Nanobody variants against a Popillia japonica peptidase A2 domain protein

The target is a peptidase A2 domain-containing protein from the Japanese beetle, Popillia japonica, and the sequence used may be just one domain of it.

Target sequence: MFGGMPRGRSPPVGAALNTIEATETPAIKLLVHECINLALIDTGASRTLVRSKWITGPTTSIPAMQLRLAAGNQTIRTDQQGTLDARTTTGVHFQCPAIPVEDLQADIILGVSWLIEQQDVIDLTRGCIHIGREQRQTIHFCR

The binder is a 113-residue nanobody (VHH), numbered sequentially along the chain and not by an antibody scheme.

Starting sequence: QVQLQESGGGLVQAGGSLRLSCAASGNIDALDAAGWYRQAPGKEREFVAAILENGETFYADSVKGRFTISRDNAKNTVYLQMNSLKPEDTAVYYCASLDYDYWGQGTQVTVSS

Predicted starting complex, target first:
């Protein structure tokens, strides 16, 4: 092989890289309480869900509801709501309503309500999300 | 392909200073948002410091006031200035790209009492 093929992104340990993106939920990193958290972008979730440890401040009661997530094919029942206080790697600070969940498969699952509030544009071709109402920022998916 | 290369580690007495460097080749955006992590033997890797694209910096409580993260965009390089080093700072230090989940191979820092 002349000059060798460039290696793509390193896959997880022991796995060959497969480029079928439709089988993985896009993800970005967010800072919460100065800690880096993985946030899944889940257009199949109506609300944002967060592991309970990352909720800032008190929760309030809401009408009981059942939430279905595309990520992990999970159903969550809840009657509590808190606030996610987060910062993107570009420095965009935001707060949004979030459902605390004890055993969530990711630190954060960003749902449709958050996408609408931020007026986001998901660019699957470039592997990124454009967020921010006034000064748009581009954040590349980490997966 | 992106490669991150740490340098500047070594052996130092408590109270001393070291400056770690992390240079990126390939993707010039790899260190637009970057961090330093460390792992001591038998412990999980832990966050040390981060610098975001807008220049904001964040530090673990254990290093605030002693460590400073900075970035030189022209050289595509991120630095960690470590002052007032303590034996508990002994670890392998890793540079990481925050957006692309790329990691360096690590540089050893050993602080003797």
């Amino acid at each position: 092989m002349f000059g060798g093929m460039p290696r793509g992104r390193s896959p997880p340990v022991g796995a060959a890289l497969n480029t079928i993106e439709a089988t993985e939920t896009p993800a970005i990193k967010l800072l919460v309480h100065e800690c880096i958290n993985l946030a899944l972008i889940d257009t199949g979730a109506s609300r944002t869900l967060v592991r309970s440890k990352w909720i800032t401040g008190p929760t309030t009661s809401i009408p009981a509801m059942q939430l279905r997530l595309a990520a992990g094919n999970q159903t969550i029942r809840t009657d509590q709501q808190g606030t996610l206080d987060a910062r993107t790697t570009t420095g965009v600070h935001f707060q949004c309503p979030a459902i605390p969940v004890e055993d969530l498969q990711a630190d954060i699952i960003l749902g449709v309500s958050w996408l609408i509030e931020q007026q986001d544009v998901i660019d699957l071709t470039r592997g990124c999300i454009h967020i921010g109402r006034e000064q748009r920022q581009t954040i590349h998916f980490c997966r | 392909q992106v490669q991150l290369q740490e340098s500047g580690g070594g052996l130092v007495q408590a109270g001393g200073s070291l400056r770690l460097s992390c240079a990126a080749s390939g993707n010039i955006d790899a260190l637009d948002a970057a961090g330093w992590y460390r792992q001591a033997p038998g412990k999980e890797r832990e966050f040390v410091a981060a610098i975001l694209e807008n220049g904001e910096t964040f530090y673990a409580d254990s290093v605030k006031g002693r460590f400073t993260i900075s970035r030189d965009n022209a050289k595509n390089t991120v630095y960690l200035q470590m002052n007032s080093l303590k034996p508990e700072d002994t670890a392998v230090y890793y540079c990481a790209s925050l957006d692309y989940d790329y990691w360096g191979q690590g540089t050893q820092v050993t602080v003797s009492s």

Every structure and binding outcome here is a computational prediction, and none has been measured.

The site takes in the target's strand residues K29, L31 and R87 and its loop residues E34, T89 and T90, with H140 near the C-terminus. At the start, binder A33 in CDR1 rests on target T89, CDR2 lies across target L31, E34 and R87 to T90, and CDR3 reaches target T89, H140 and K29. Each variant is made from the best design so far, called the parent sequence, and is compared with it.

The D32N/L98I variant's predicted grip on the target is tighter than the starting design's. In CDR3, L98 only grazes target K29, I36 and T89. With the pose shifted, I98 packs against K29 and I36 and makes a backbone hydrogen bond to K29, while binder D99 gains packing on T89. The beta-branched isoleucine may hold the loop in a better shape for this strand surface. CDR1 position 32 loses a charge but has no steady contact before or after. The two mutations are not tested apart, and both enter the parent sequence.

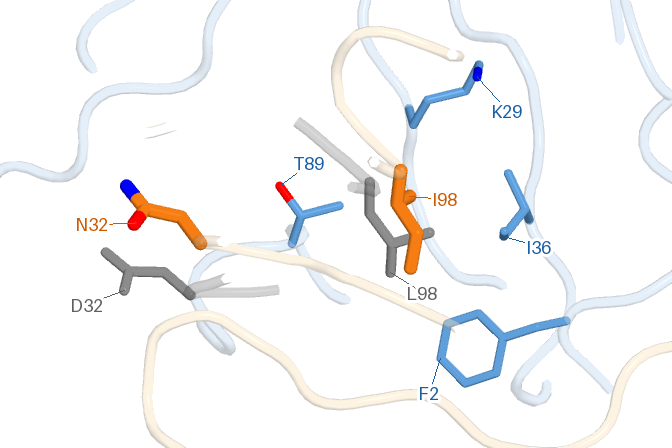
Binder mutations L98I and D32N with target F2, K29, I36 and T89; in the close-ups the old side chain is gray, the new one orange and target residues blue. Throughout, dashed lines are the polar contacts of just the one model drawn; the description keeps to bonds found in a majority of the models.

What E53G does to predicted binding, relative to the parent sequence, is improve it. This CDR2 position gives up its packing on target T90 but keeps its backbone-to-backbone hydrogen bond with T89. Binder N54 gains a similar bond with T90, and framework Y37 now packs on target M5. A small, flexible glycine probably lets the two main chains pair more closely. G53 is carried forward.

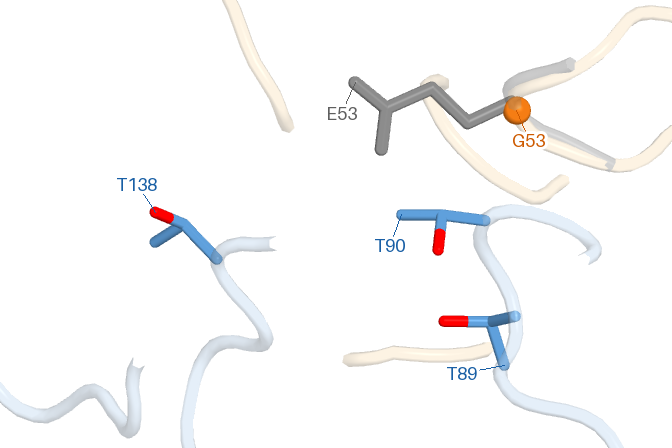
Binder mutation E53G with target T89, T90 and T138.

Looked at F58M/Y100F. Predicted call: little or no change in binding. In CDR2, M58 still packs on target F2 but lacks the phenylalanine's contact with E34. In CDR3, F100 still packs on target H140 but, without a hydroxyl, loses the hydrogen bond to it. Binder D29 picks up a hydrogen bond to that histidine, which may compensate. The parent sequence stays as it is.

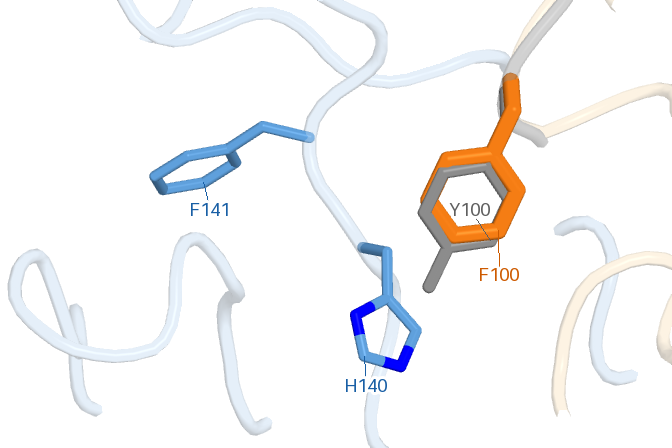
Binder mutation Y100F with target H140 and F141.

In a word, the prediction for Y59F is neutral. Neither tyrosine nor phenylalanine at this CDR2 position makes a steady target contact, so removing the hydroxyl presumably changes little at the interface. Y59 stays.

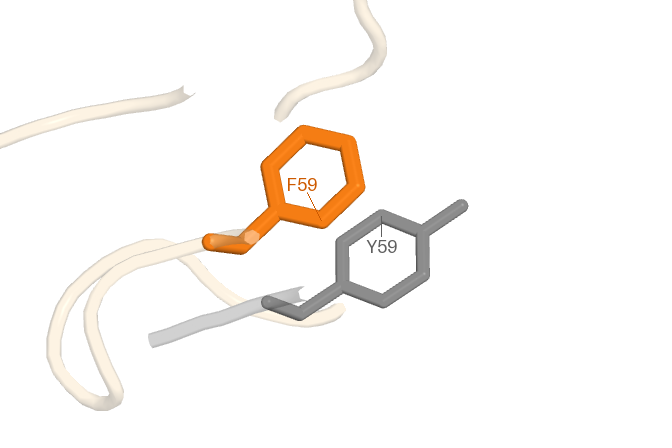
Binder mutation Y59F, with no target residue near enough to draw.

D29K likely disfavors complex formation, according to the prediction. The CDR1 aspartate only brushes target H140, and the lysine finds no steady partner. Reversing the charge beside a histidine could be unfavorable, but so slight a contact does not really explain the result. D29 stays.

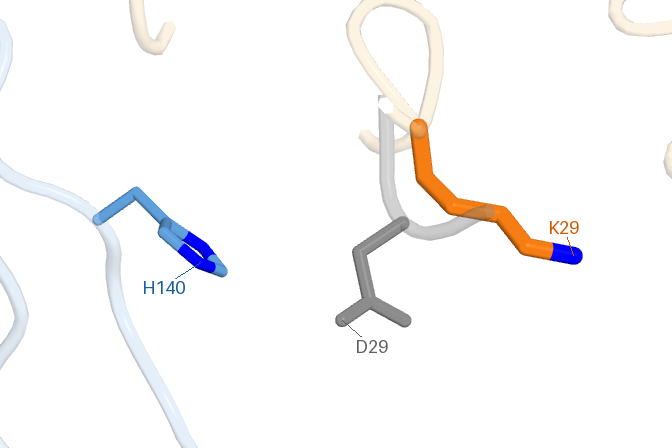
Binder mutation D29K with target H140.

What E56Q/F58Y does to modelled binding is strengthen it. Both positions are in CDR2. E56 forms a salt bridge with target R87, whereas Q56 hydrogen-bonds to the arginine and packs against it, so a charge pair is apparently not required here. Y58 packs on target F2 and E34 just as F58 does, with an added hydroxyl that may suit a partly polar surface. Neither mutation can be credited alone, and both join the parent sequence.

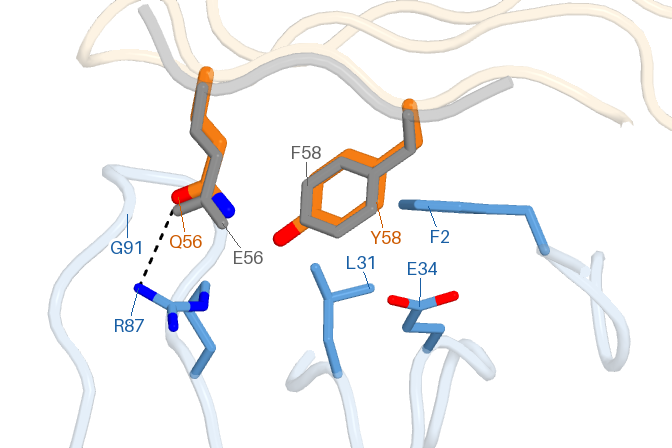
Binder mutations F58Y and E56Q with target F2, L31, E34, R87 and G91.

The N54I/D101G variant's predicted grip is far looser than the parent's. The complex cannot be placed with confidence, so only the old contacts can be read. N54 in CDR2 pairs its backbone with target T90 and packs on T90 and G91, and D101 in CDR3 forms a salt bridge with target K29. Isoleucine may fit poorly in a turn that suits asparagine, and glycine cannot supply the charge. Either could be responsible, and neither is kept.

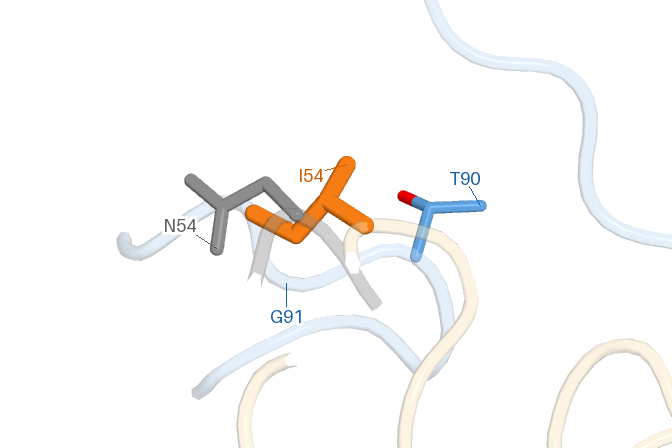
Binder mutation N54I with target T90 and G91.

Relative to the parent sequence, G53L/N54H is predicted to reduce binding sharply. L53 packs on target T90 but loses the backbone hydrogen bond with T89. H54 keeps the backbone bond and packing with T90 and adds a hydrogen bond to target Q137, though it no longer touches G91. The pose shifts, taking binder Q56 off target R87 and binder I98 off target M5. The extra bulk in this CDR2 turn seems to cost more than the new contacts return, and the variant is dropped.

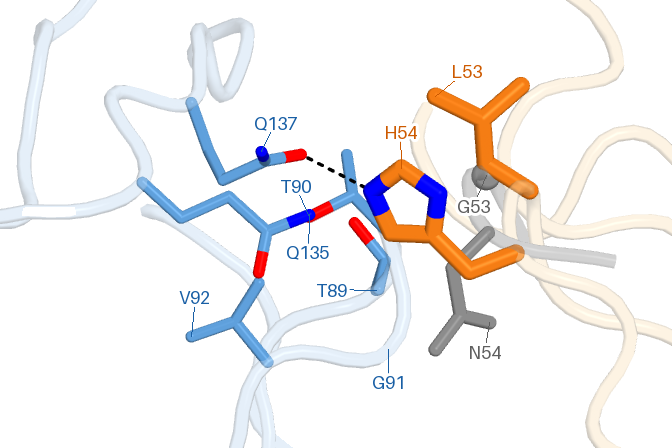
Binder mutations N54H and G53L with target T89, T90, G91, V92, Q135 and Q137.

Looked at A33Q/I98Y. Predicted call: greatly reduces binding. No reliable pose emerges. In the parent, the small A33 of CDR1 sits against target T89, while I98 packs on target M5 and makes its backbone bond to K29. Both replacements are larger and more polar, so crowding at one or both positions is a plausible cause. The parent sequence is unchanged.

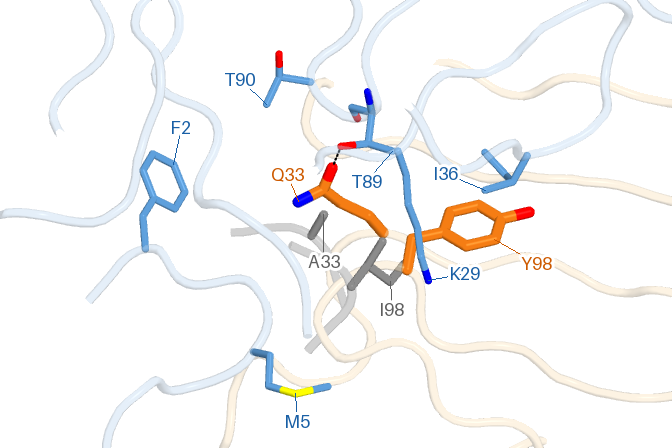
Binder mutations I98Y and A33Q with target F2, M5, K29, I36, T89 and T90.

Summed up in a word, D29F is predicted to be worse. In the current parent, binder D29 packs on target H140. The phenylalanine makes no steady contact, and binder Q56 also loses its packing on target R87. In this pose the mutation appears to trade a small contact for a hydrophobic ring with no partner. It is not kept.

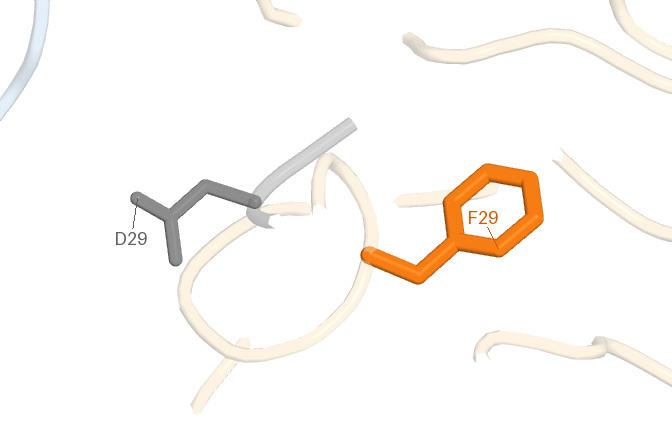
Binder mutation D29F, with the old binder laid onto the new pose and no target residue near enough to draw.

Y58G/S97T likely disfavors complex formation, and by a wide predicted margin. Glycine removes the ring that covers target F2 and E34 and makes no steady contact in its place. In CDR3, S97 only skims target M5, and T97 has no steady contact. Binder D29 also comes off target H140, and binder I98 off M5. Loss of the ring is the more obvious suspect, though it is not isolated. Both mutations are discarded.

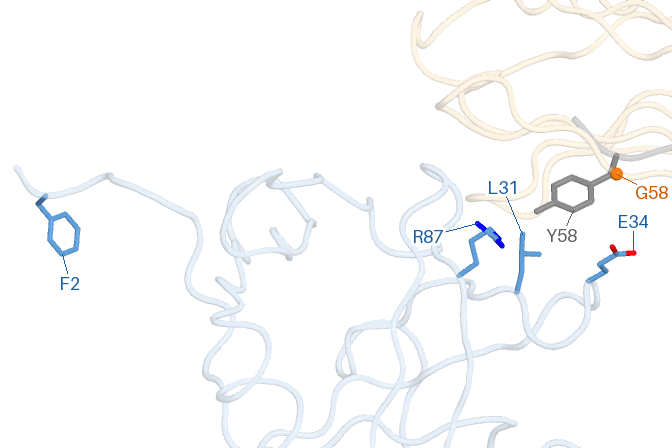
Binder mutation Y58G with target F2, L31, E34 and R87.

What Q56W/Y100Q does to predicted binding is weaken it greatly. W56 packs on target R87 and Q100 on target H140, but each loses the hydrogen bond its predecessor makes there. The contacts of binder D29 with H140 and binder I98 with target M5 disappear too. Since the earlier variant carrying F100 is about neutral, losing the ring at 100 may matter more than losing its hydrogen bond, although the bulky W56 could equally be the cause. The parent sequence stands.

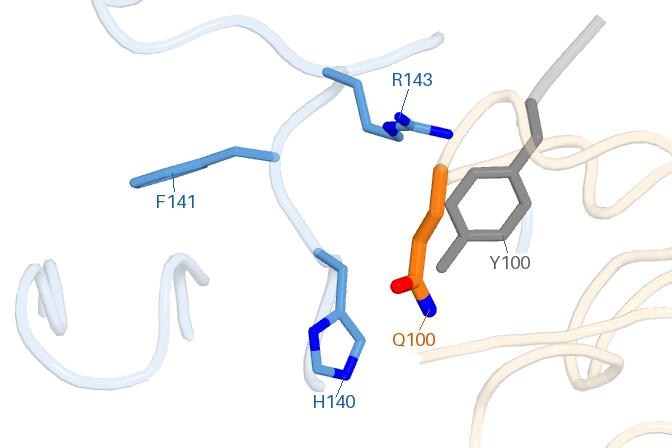
Binder mutation Y100Q with target H140, F141 and R143.

The I98F variant's grip is computed to be much looser than the parent's. F98 keeps the backbone bond to target K29 and packs on target F2 and I36 instead of M5. Further away, binder D29 loses target H140 and binder Q56 loses its packing on target R87. The ring finds hydrophobic partners but seems to disturb how the rest of the binder sits, which would also fit the result with I98Y. I98 stays.

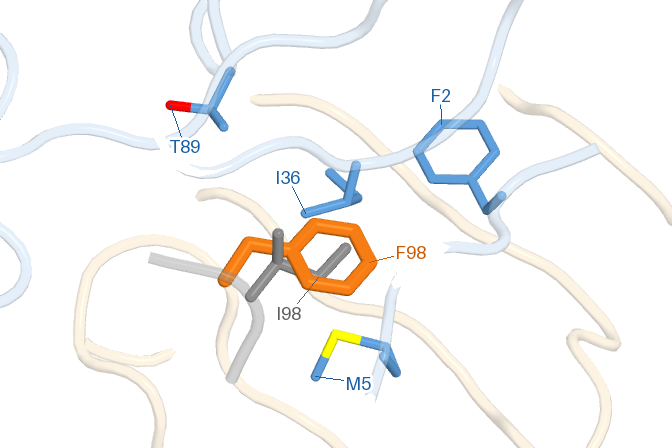
Binder mutation I98F with target F2, M5, I36 and T89.

What D29F/Y102G does to binding, relative to the parent sequence, is predicted to be an improvement. In CDR3, Y102 has no steady contact and G102 just grazes target P6. The pose shifts, and position 29 moves from target H140 to pack on T138. Binder N32 now packs on target T89 and T90 and hydrogen-bonds to the backbone of T138. In exchange, binder L52, Q56 and I98 lose their packing on target T89, R87 and M5 respectively. D29F alone is worse in this same parent, so adding Y102G makes the difference, perhaps by letting CDR3 relax and CDR1 settle on the target. Y102G is not tested alone, so the worth of F29 itself is unknown. Both are carried forward.

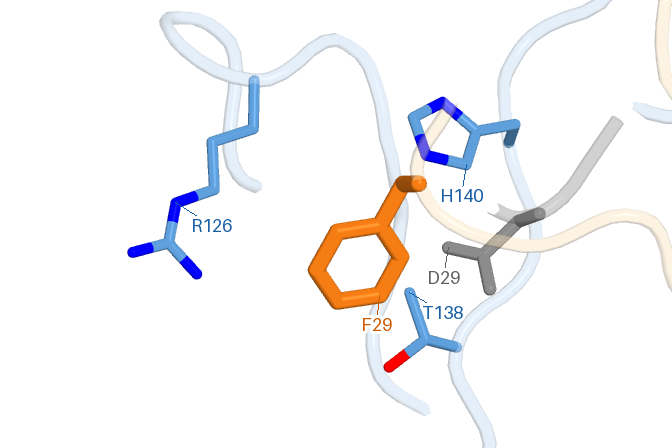
Binder mutation D29F with target R126, T138 and H140, the old binder laid onto the new pose.

Looked at A33V/G102Y. Predicted call: greatly reduces binding. The complex has no dependable pose. Valine adds bulk where A33 meets target T89, and tyrosine returns a large ring to the position beside target P6. Restoring Y102 probably undoes the previous gain, and V33 may add crowding, as suspected for Q33. Neither is kept.

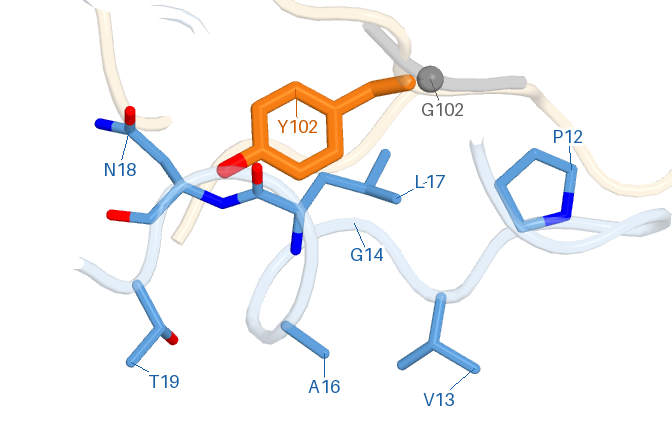
Binder mutation G102Y, the variant laid onto the earlier design's pose, with target P12, V13, G14, A16, L17, N18 and T19.

If I had to sum up the prediction for N32W/Y58F, it would be much worse. Again the binder cannot be placed with confidence. In the parent, N32 fits against target T89, T90 and the T138 backbone, a polar spot where tryptophan probably lacks room. Y58F removes only a hydroxyl from the ring on target F2 and E34, and earlier parents tolerate F58. That points toward W32 without proving it. The variant is dropped.

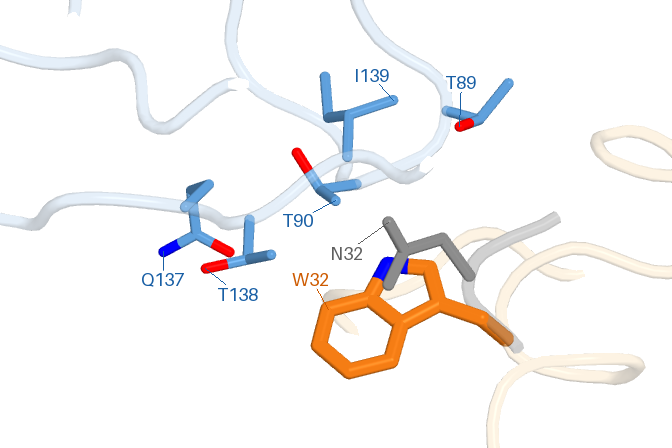
Binder mutation N32W with target T89, T90, Q137, T138 and I139.

The best design overall is the D29F/Y102G variant, which differs from the start by D29F/D32N/E53G/E56Q/F58Y/L98I/Y102G. It is predicted to bind far better than the starting design, and its interface is modelled with confidence.

Final sequence: QVQLQESGGGLVQAGGSLRLSCAASGNIFALNAAGWYRQAPGKEREFVAAILGNGQTYYADSVKGRFTISRDNAKNTVYLQMNSLKPEDTAVYYCASIDYDGWGQGTQVTVSS

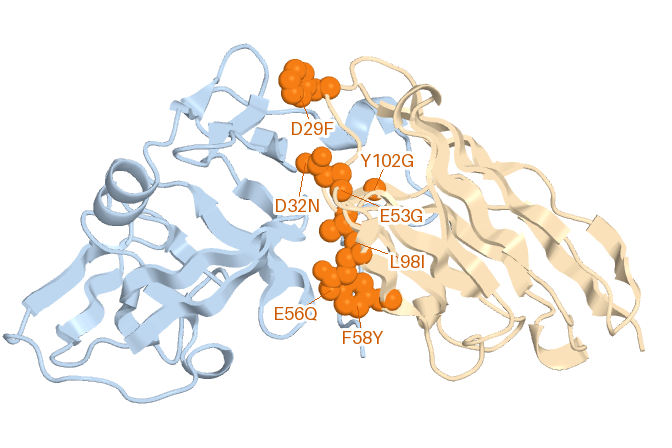
The whole final complex, with the target pale blue, the binder pale orange and side chains that differ from the start as orange spheres.

The predictions favor a binder that fits closely around target T89 to G91. That means glycine at 53 and asparagine at 54 pairing with the target backbone, alanine at 33 and aspartate at 99 against T89, and a compact polar asparagine at 32 reaching the T138 backbone. They also favor nonpolar cover for the target's N-terminal stretch, with binder F47, A50, Y58 and I98 on F2, and binder Y37, A96 and W103 on M5 or P6. Isoleucine suits 98, where it also meets target K29 and I36. An aromatic ring appears to suit 100, against target H140, and aspartate at 101 pairs with target K29 and the backbone of R7 and G8. Phenylalanine at 29, on target T138, is favored only together with glycine at 102. Glutamine at 56 is retained, though it has no steady contact in the final model.

The predictions argue against an aromatic residue at binder position 98 and lysine at 29. With less certainty, because these changes come in pairs, they also argue against bulkier residues at 32, 33, 53, 54 and 56, removing the side chain at 58 or the ring at 100, and losing the charge at 101.